Shaping a minibinder against GrpE

The target is the protein GrpE from the Microgenomates group, possibly a single domain of it: MDKSSFRIKKHTSNDPSGGSKVKEAKKGSQNPEVELLKNQLARVLADYDNLRKRTDAEKDLWIKFSSQRILTTMLPILDNFESAQKHLNNSGLAIAIGEFKRVFTEEGLEEIVPEVGNTFDNNENEAVEIVEISEQDQDGKIAEVVLSGWKYKGEDSLNEGKLIIRHAKVKVYKAKR

The starting design is a 69-residue minibinder: SSDEARELFRQLLELIKEAKESGVSPRTIRIPALGLIILIIAFPDDGGEPFDEEEEEELEEVFKDAFSS

Modelled complex:
């Protein structure tokens, strides 16, 4: 068994810091042959650099997609915890839910909490209940936020702007005439 | 119910395992780990244990890895 087959994957000496040293290695080489070897070396170095950049980019995308899948899987679970908190009203649970939301925010999610009194906008909100009123100037306005929504932040060019994970659930006024 | 809480515990543990294998950041792993903490708070074990001895050992390792920093 050949022990020289043991390979040290850490090859750190392939630094091209010596740039133009190739020409002293080939005493019998002609100028045309040296020029050909330089062109071949340049192509190999460019190919290596392009492969390295592509491999790094694919790894970053894989990690990003895996993180996004984990975050979106946990959103319905957060809803269950908030629903339980409405009944339990436990201070320790409230703190833990707050930490949960903080980590979501740090990972690039943004909570959608529409303002009560604003006109209902179905781009980020979903009307789940109609509240009948007599005031005409409140018609079509948000009466209450039942459940907040979540989206990815719009400044990430890789995510194509705002990506709604779920709409905020709201109650909307409807005026009777 | 304790049955739904136990199933959710198992799902969160599997999600943490998948997250570690996927190479995501420790911060991302903390999310399902926080979910486990919330289940413990919301569903106390005074009426029984929600997980067996193997799951308890894994849970201790998860919390150590997720929150030791």
């Amino acid at each position: 068994m050949d022990k020289s087959s043991f390979r040290i994957k850490k090859h750190t000496s392939n630094d091209p810091s010596g740039g133009s040293k190739v020409k002293e290695a080939k005493k019998g080489s002609q100028n045309p042959e040296v020029e050909l070897l330089k062109n071949q070396l340049a192509r190999v170095l460019a190919d290596y650099d392009n492969l390295r950049k592509r491999t790094d980019a694919e790894k970053d995308l894989w990690i990003k997609f895996s993180s996004q899948r984990i975050l979106t899987t946990m959103l319905p679970i957060l809803d269950n915890f908030e629903s339980a908190q409405k009944h339990l009203n436990n201070s320790g649970l409230a703190i833990a839910i707050g930490e949960f939301k903080r980590v979501f925010t740090e990972e690039g999610l943004e909570e959608i909490v529409p303002e009560v009194g604003n006109t209902f906008d179905n781009n980020e909100n979903e009307a789940v209940e109609i509240v009948e009123i007599s005031e005409q100037d409140q018609d079509g306005k948000i009466a209450e936020v039942v459940l907040s929504g979540w989206k990815y932040k719009g400044e990430d060019s890789l995510n194509e702007g705002k990506l709604i994970i779920r709409h905020a659930k709201v109650k909307v006024y409807k005026a009777k005439r | 119910s304790s049955d739904e809480a136990r199933e959710l515990f198992r799902q969160l543990l599997e999600l943490i395992k998948e997250a570690k294998e996927s190479g995501v950041s420790p911060r991302t792993i903390r999310i399902p780990a926080l979910g486990l903490i919330i289940l413990i708070i919301a569903f106390p074990d005074d009426g029984g244990e929600p997980f067996d001895e193997e799951e308890e050992e894994e849970l201790e390792e998860v919390f150590k890895d997720a929150f030791s920093s």

The site is a mostly helical surface of GrpE, where hydrophobic residues such as Ile70, Met74, Phe81 and Phe100 lie alongside the charged Arg69, Glu106 and Glu107. The binder meets it mainly through its first two helices. Each candidate makes several changes to the best design so far, called the baseline. Nothing here comes from experiment: both the structures and the effects on binding are computational predictions.

The first candidate changes Leu12 to Met and Ala19 to Ile in the binder's first helix, and Leu34 to Arg in its second. Leu12 rests on target Met74, Ala19 on Ile70, and Leu34 on Glu99 and Phe100. The result is a large predicted loss, with no reliable binding pose. Crowding near Ile70 or a charge beside Phe100 could be responsible.

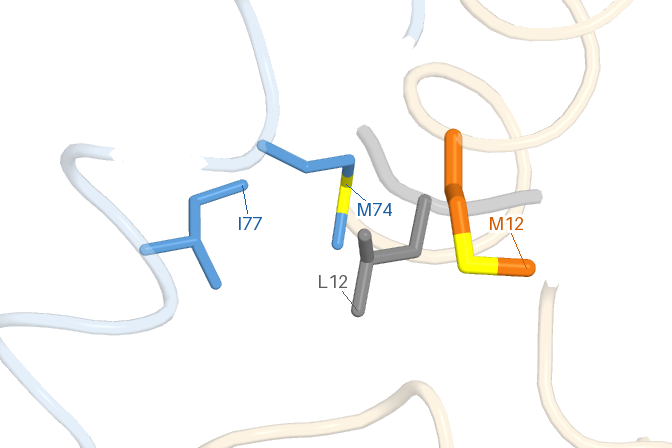
Leu12 to Met is overlaid on the baseline pose, with the old side chain gray, the new one orange, and target Met74 and Ile77 blue. Each close-up shows one of several predicted models, with close polar atoms joined by dashes; the discussion ignores those that don't recur across predictions.

Next come Ser22 to Tyr, Arg27 to His and Ile31 to Tyr. Ser22 grazes the target around Trp62, Arg27 forms a salt bridge with Glu107, and Ile31 nestles among Met74, Phe100, Val103 and Phe104. This candidate is expected to be a much weaker binder and cannot be placed with confidence. Histidine probably gives up the salt bridge, and tyrosine may be too large for position 31.

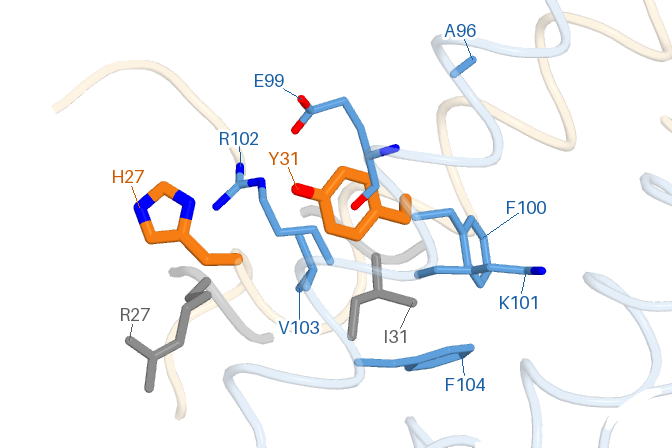
Ile31 to Tyr and Arg27 to His are overlaid near target Phe100, Val103 and Phe104.

The third candidate combines Ser25 to Pro, Thr28 to Ile, Ile40 to Leu and Phe51 to Met. Ser25, in the loop between the helices, brushes target Glu107. Thr28 hydrogen-bonds to that glutamate and touches Ser67 and Ile70, while the other two make no lasting contact. The predicted effect is positive, and this becomes the baseline. Ile28 loses the hydrogen bond but reaches target Leu71, so added hydrophobic packing is a plausible reason. Pro25 makes only light contact, and Leu40 and Met51 stay off the interface.

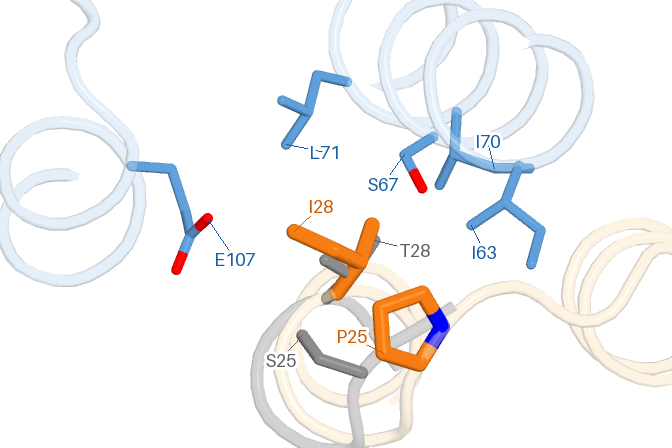
Thr28 to Ile and Ser25 to Pro appear with target Ser67, Ile70, Leu71 and Glu107.

Leu8 to Ile, Ile31 to Ala and Leu34 to Ile follow. Leu8 lies against target Ile77 and Phe81, Ile31 in the hydrophobic cluster around Phe100, and Leu34 against Glu99, Phe100 and Val103. The set is predicted to strengthen binding and is carried forward. Ile8 adds target Asn80, but Ala31 keeps only Met74, Phe100 and Val103, and several first-helix contacts disappear. The contacts do not readily explain the gain.

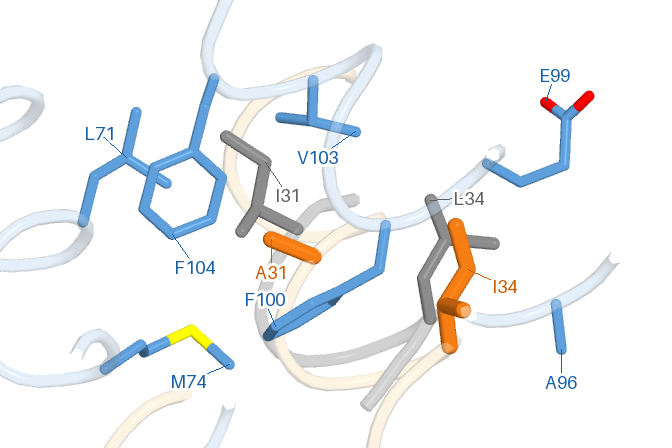
Ile31 to Ala and Leu34 to Ile face target Met74, Glu99, Phe100 and Val103.

The fifth candidate changes Glu18 to Gln, Ile28 to Tyr and Gly35 to Gln. Glu18 pairs with target Arg69, Ile28 contacts Ser67, Leu71 and Glu107, and Gly35 just reaches Phe81 and Phe100. It is far inferior by the score, and no dependable complex emerges. Neutralizing the glutamate removes a charge pair, and the larger side chains may push the second helix away.

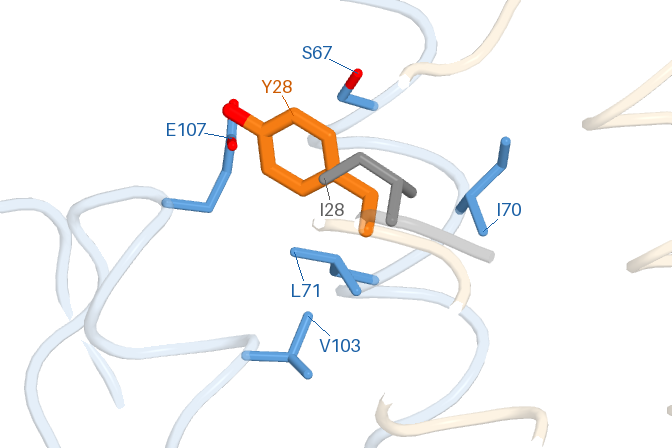
Ile28 to Tyr is superimposed near target Ser67, Leu71 and Glu107.

Three changes then fall in the second helix: Pro32 to Leu, Ile38 to Gly and Ile41 to Asp. Pro32 touches target Met74, Ile38 sits among Phe81, Leu93, Ala96, Ile97 and Phe100, and Ile41 skims Asn90 and Leu93. The outcome is a predicted gain and a new baseline. Asp41 hydrogen-bonds to target Asn90 and the backbone of Gly92, Leu32 keeps Met74, and Gly38 makes only faint contact. Removing bulk may let the aspartate reach its polar partners, and replacing proline may steady the helix, though no single change can take the credit.

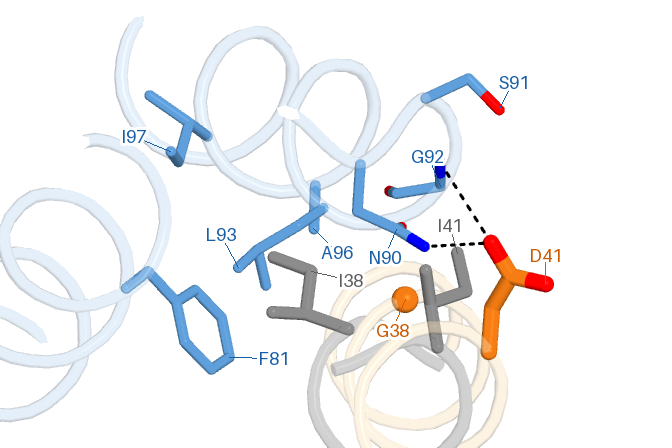
Ile38 to Gly and Ile41 to Asp are shown with target Phe81, Asn90, Gly92 and Leu93.

The seventh candidate carries Pro25 to Phe, Ala31 to Gln and Leu39 to Phe. Ala31 rests on target Val103, while Pro25 lightly touches Ser67 and Glu107, and Leu39 grazes Phe81. The predicted effect is strongly negative, leaving the pose uncertain. All three add volume, perhaps more than the interface can hold.

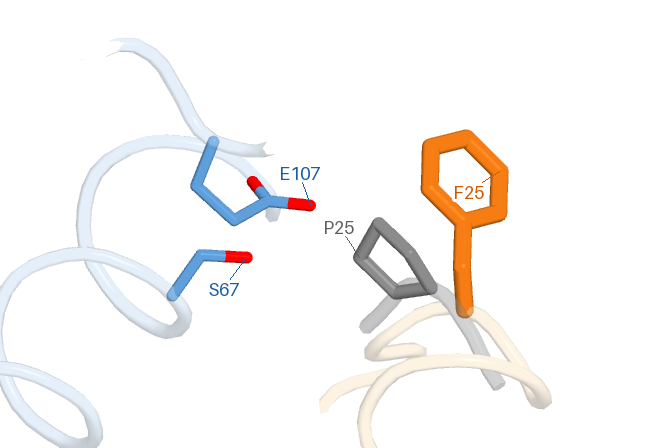
Pro25 to Phe is overlaid beside target Ser67 and Glu107.

Another set changes Pro25 to Ala, Ala31 to Thr, Ala42 to Trp and Phe43 to Leu. Pro25 is peripheral and Ala31 meets target Val103. At the far end of the second helix, Ala42 contacts Asn90 and Leu93, and the loop residue Phe43 covers Ala84 and Leu88. This is predicted to weaken binding. Thr31 adds contacts, but Trp42 takes over Ala84 and Leu88, Leu43 disengages, and Asp41 loses target Gly92. The tryptophan may be disturbing its neighbors' fit.

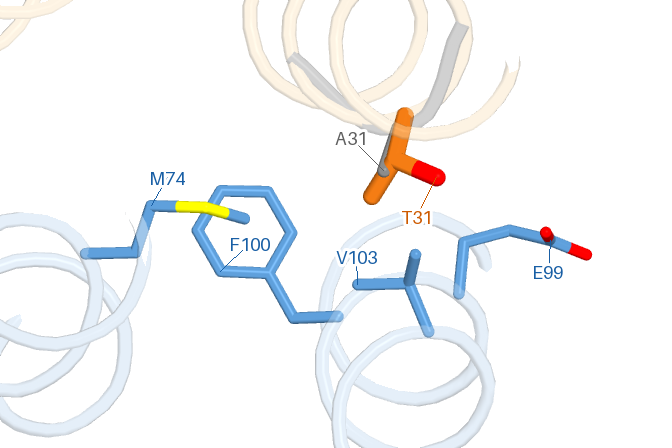
Ala31 to Thr appears with target Glu99, Phe100 and Val103.

The ninth candidate changes Ile8 to Val, Ala19 to Val and Ala42 to Lys. Ile8 contacts target Asn80 and Phe81, Ala19 brushes Ile70, and Ala42 sits against Asn90 and Leu93. A large predicted loss follows, without a trustworthy pose. Either alanine may occupy a space too tight for its replacement.

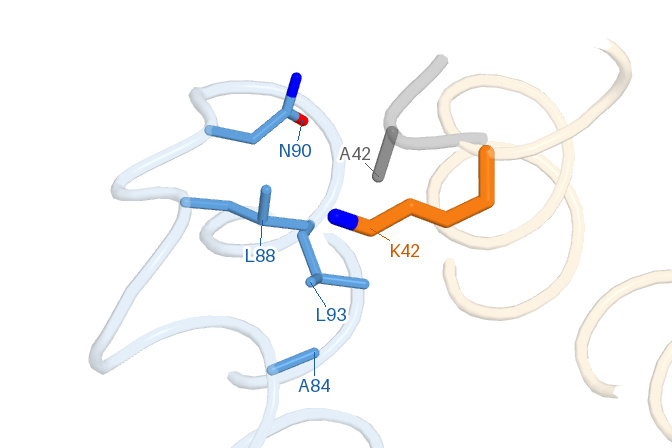
Ala42 to Lys is superimposed near target Leu88, Asn90 and Leu93.

Ala19 to Met, Leu39 to Asp and Ala42 to Val come next. The first two old residues graze target Ile70 and Phe81 respectively, and Ala42 meets Asn90 and Leu93. The candidate is expected to be a far weaker binder, and its placement is unresolved. Besides enlarging both alanines, it puts a charge near an aromatic patch, where shedding water is probably costly.

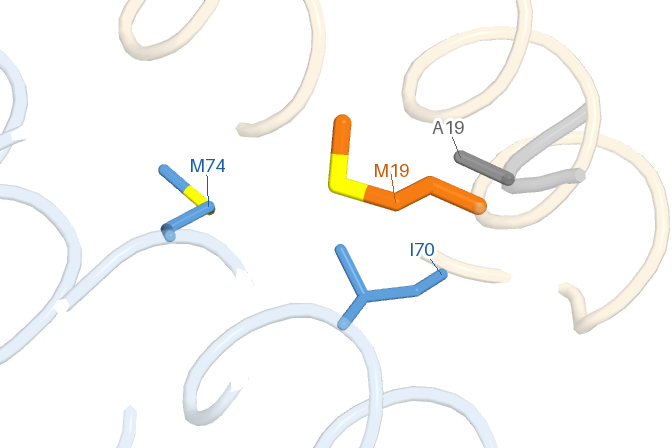
Ala19 to Met is overlaid beside target Ile70 and Met74.

The eleventh candidate combines Glu18 to Leu, Ser22 to Asn, Ile34 to Val and Phe43 to Leu. Glu18 bridges to target Arg69, Ser22 skims the Trp62 region, Ile34 lies on Ile95, Ala96 and Glu99, and Phe43 on Ala84 and Leu88. By the score it is greatly inferior, with no convincing pose. Losing the salt bridge while trimming two hydrophobic contacts is a plausible cause.

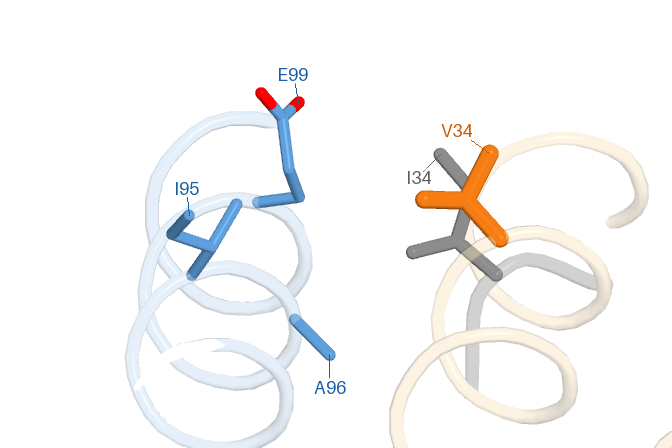
Ile34 to Val is shown with target Ile95, Ala96 and Glu99.

Then come Ile8 to Val, Pro25 to Ser and Ala33 to Val. Ile8 touches target Asn80 and Phe81, Pro25 brushes Ser67 and Glu107, and Ala33 has no regular partner. Predicted binding is essentially unchanged, so the baseline stays. Val8 keeps the same partners, the other two remain marginal, and a new salt bridge from binder Arg30 to target Glu99 brings no evident net benefit. This suggests that the ninth candidate suffers mainly from its alanine replacements.

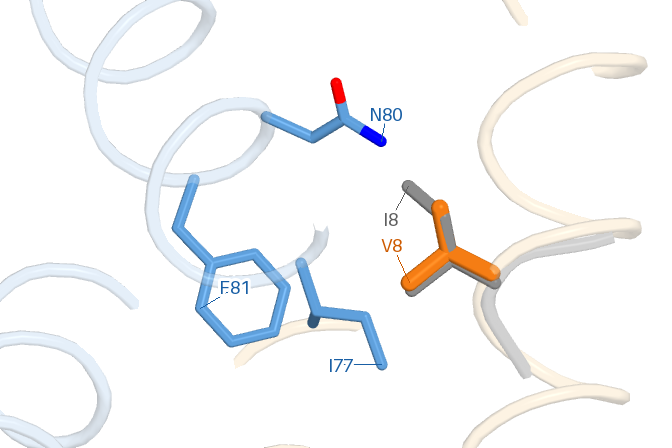
Ile8 to Val faces target Ile77, Asn80 and Phe81.

The thirteenth candidate changes Ile8 to Leu, Glu18 to Gly and Gly38 to Gln. Ile8 meets target Asn80 and Phe81, Glu18 holds Arg69 and touches Ile70, and Gly38 lies close to Gly92 and Leu93. It is predicted to weaken binding sharply and yields no reliable complex. Glycine at 18 removes the salt bridge and may loosen the helix, while glutamine at 38 may crowd the target.

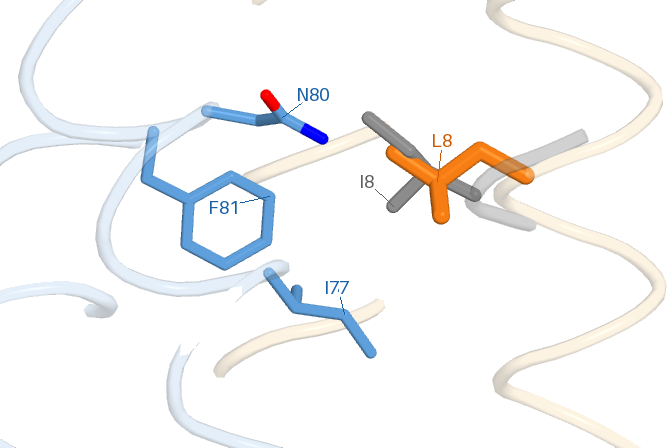
Ile8 to Leu is overlaid near target Ile77, Asn80 and Phe81.

Ser22 to Tyr, Gly38 to Trp and Ala42 to His introduce three rings. Ser22 only grazes the target around Trp62, as does Gly38 around Gly92, while Ala42 rests on Asn90 and Leu93. The predicted effect is negative. Tyr22 now lies against Trp62 and Ser66, and Trp38 contacts Leu88, Gly92 and Leu93 and hydrogen-bonds to Asn90. However, binder Asp41 loses its own bond to Asn90, and His42 hardly engages. The new contacts seem to displace more useful ones.

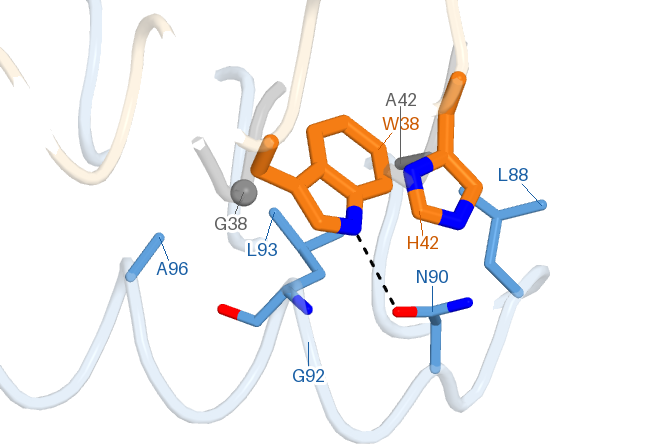
Gly38 to Trp and Ala42 to His appear with target Leu88, Asn90, Gly92 and Leu93.

The fifteenth candidate carries Pro25 to Leu, Gly35 to Asp and Ala42 to Gln. Pro25 skims target Ser67 and Glu107, Gly35 lies near Phe81, Ala96 and Phe100, and Ala42 contacts Asn90 and Leu93. The predicted loss is large, and the pose is undetermined. An aspartate facing two phenylalanines is a likely liability, as is extra bulk at 42.

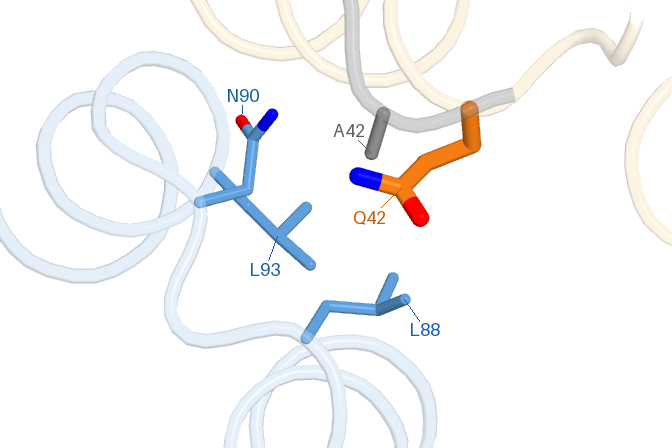
Ala42 to Gln is superimposed beside target Leu88, Asn90 and Leu93.

The next set is Glu18 to Asp, Ile34 to Asn, Gly38 to Leu and Leu39 to Phe. Glu18 pairs with target Arg69, Ile34 covers Ile95, Ala96 and Glu99, Gly38 sits near Gly92, and Leu39 brushes Phe81. This candidate is inferior by the score. Asp18 preserves the salt bridge, Leu38 meets Gly92 and Ala96, and Phe39 settles on Phe81, but Asn34 loses its hold. The added packing apparently cannot offset a polar residue at 34, or itself shifts the helix.

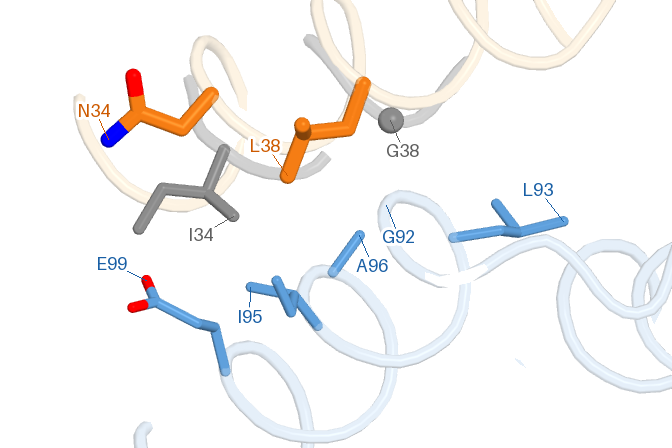
Gly38 to Leu and Ile34 to Asn face target Gly92, Ile95, Ala96 and Glu99.

The seventeenth candidate changes Glu18 to Arg, Ala19 to Val and Phe43 to Tyr. Glu18 bridges to target Arg69, Ala19 grazes Ile70, and Phe43 covers Ala84 and Leu88. A much weaker binder is expected, with no credible pose. Repulsion between the two arginines is a reasonable explanation, although the other changes may contribute.

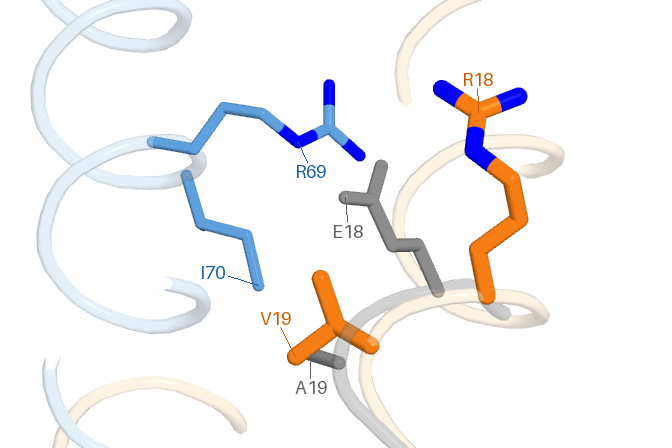
Glu18 to Arg and Ala19 to Val are overlaid near target Arg69 and Ile70.

The best design overall is the sixth candidate, which also carries the changes of the third and fourth and is predicted to bind far more strongly than the start: SSDEAREIFRQLLELIKEAKESGVPPRIIRALAIGLIGLLDAFPDDGGEPMDEEEEEELEEVFKDAFSS

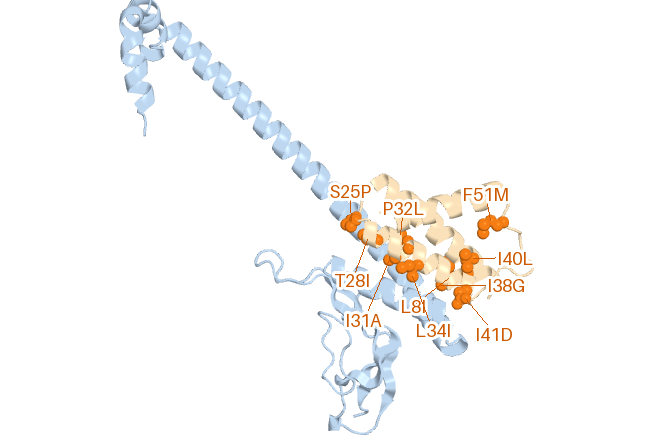
The final complex shows GrpE in pale blue and the binder in pale orange, with side chains that differ from the start as orange spheres.

Because the changes come in groups, lessons about single positions are inferences. In the confidently modelled final complex, hydrophobic side chains carry much of the interface. On the binder's first helix, Ile8 meets target Phe81, Leu12 meets Ile77 and Leu15 meets Ile70. Further along, Val24 and Ile28 lie on target Ser67, Leu32 on Met74, Ile34 on Ile95 and Ala96, and Phe43 on Ala84 and Leu88. Around this packing, the predictions favor matched polar groups: an acid at 18 for target Arg69, arginine at 27 for Glu106 and Glu107, and aspartate at 41 for Asn90 and the Gly92 backbone.

The predictions also favor small residues where the chains come close, with alanine at binder positions 19, 31 and 42 and glycine at 35 and 38. They disfavor enlarging these, removing the salt bridges, or placing polar side chains at 34 and 39. On this surface, a large side chain can add contacts while the design as a whole is still predicted to bind more weakly.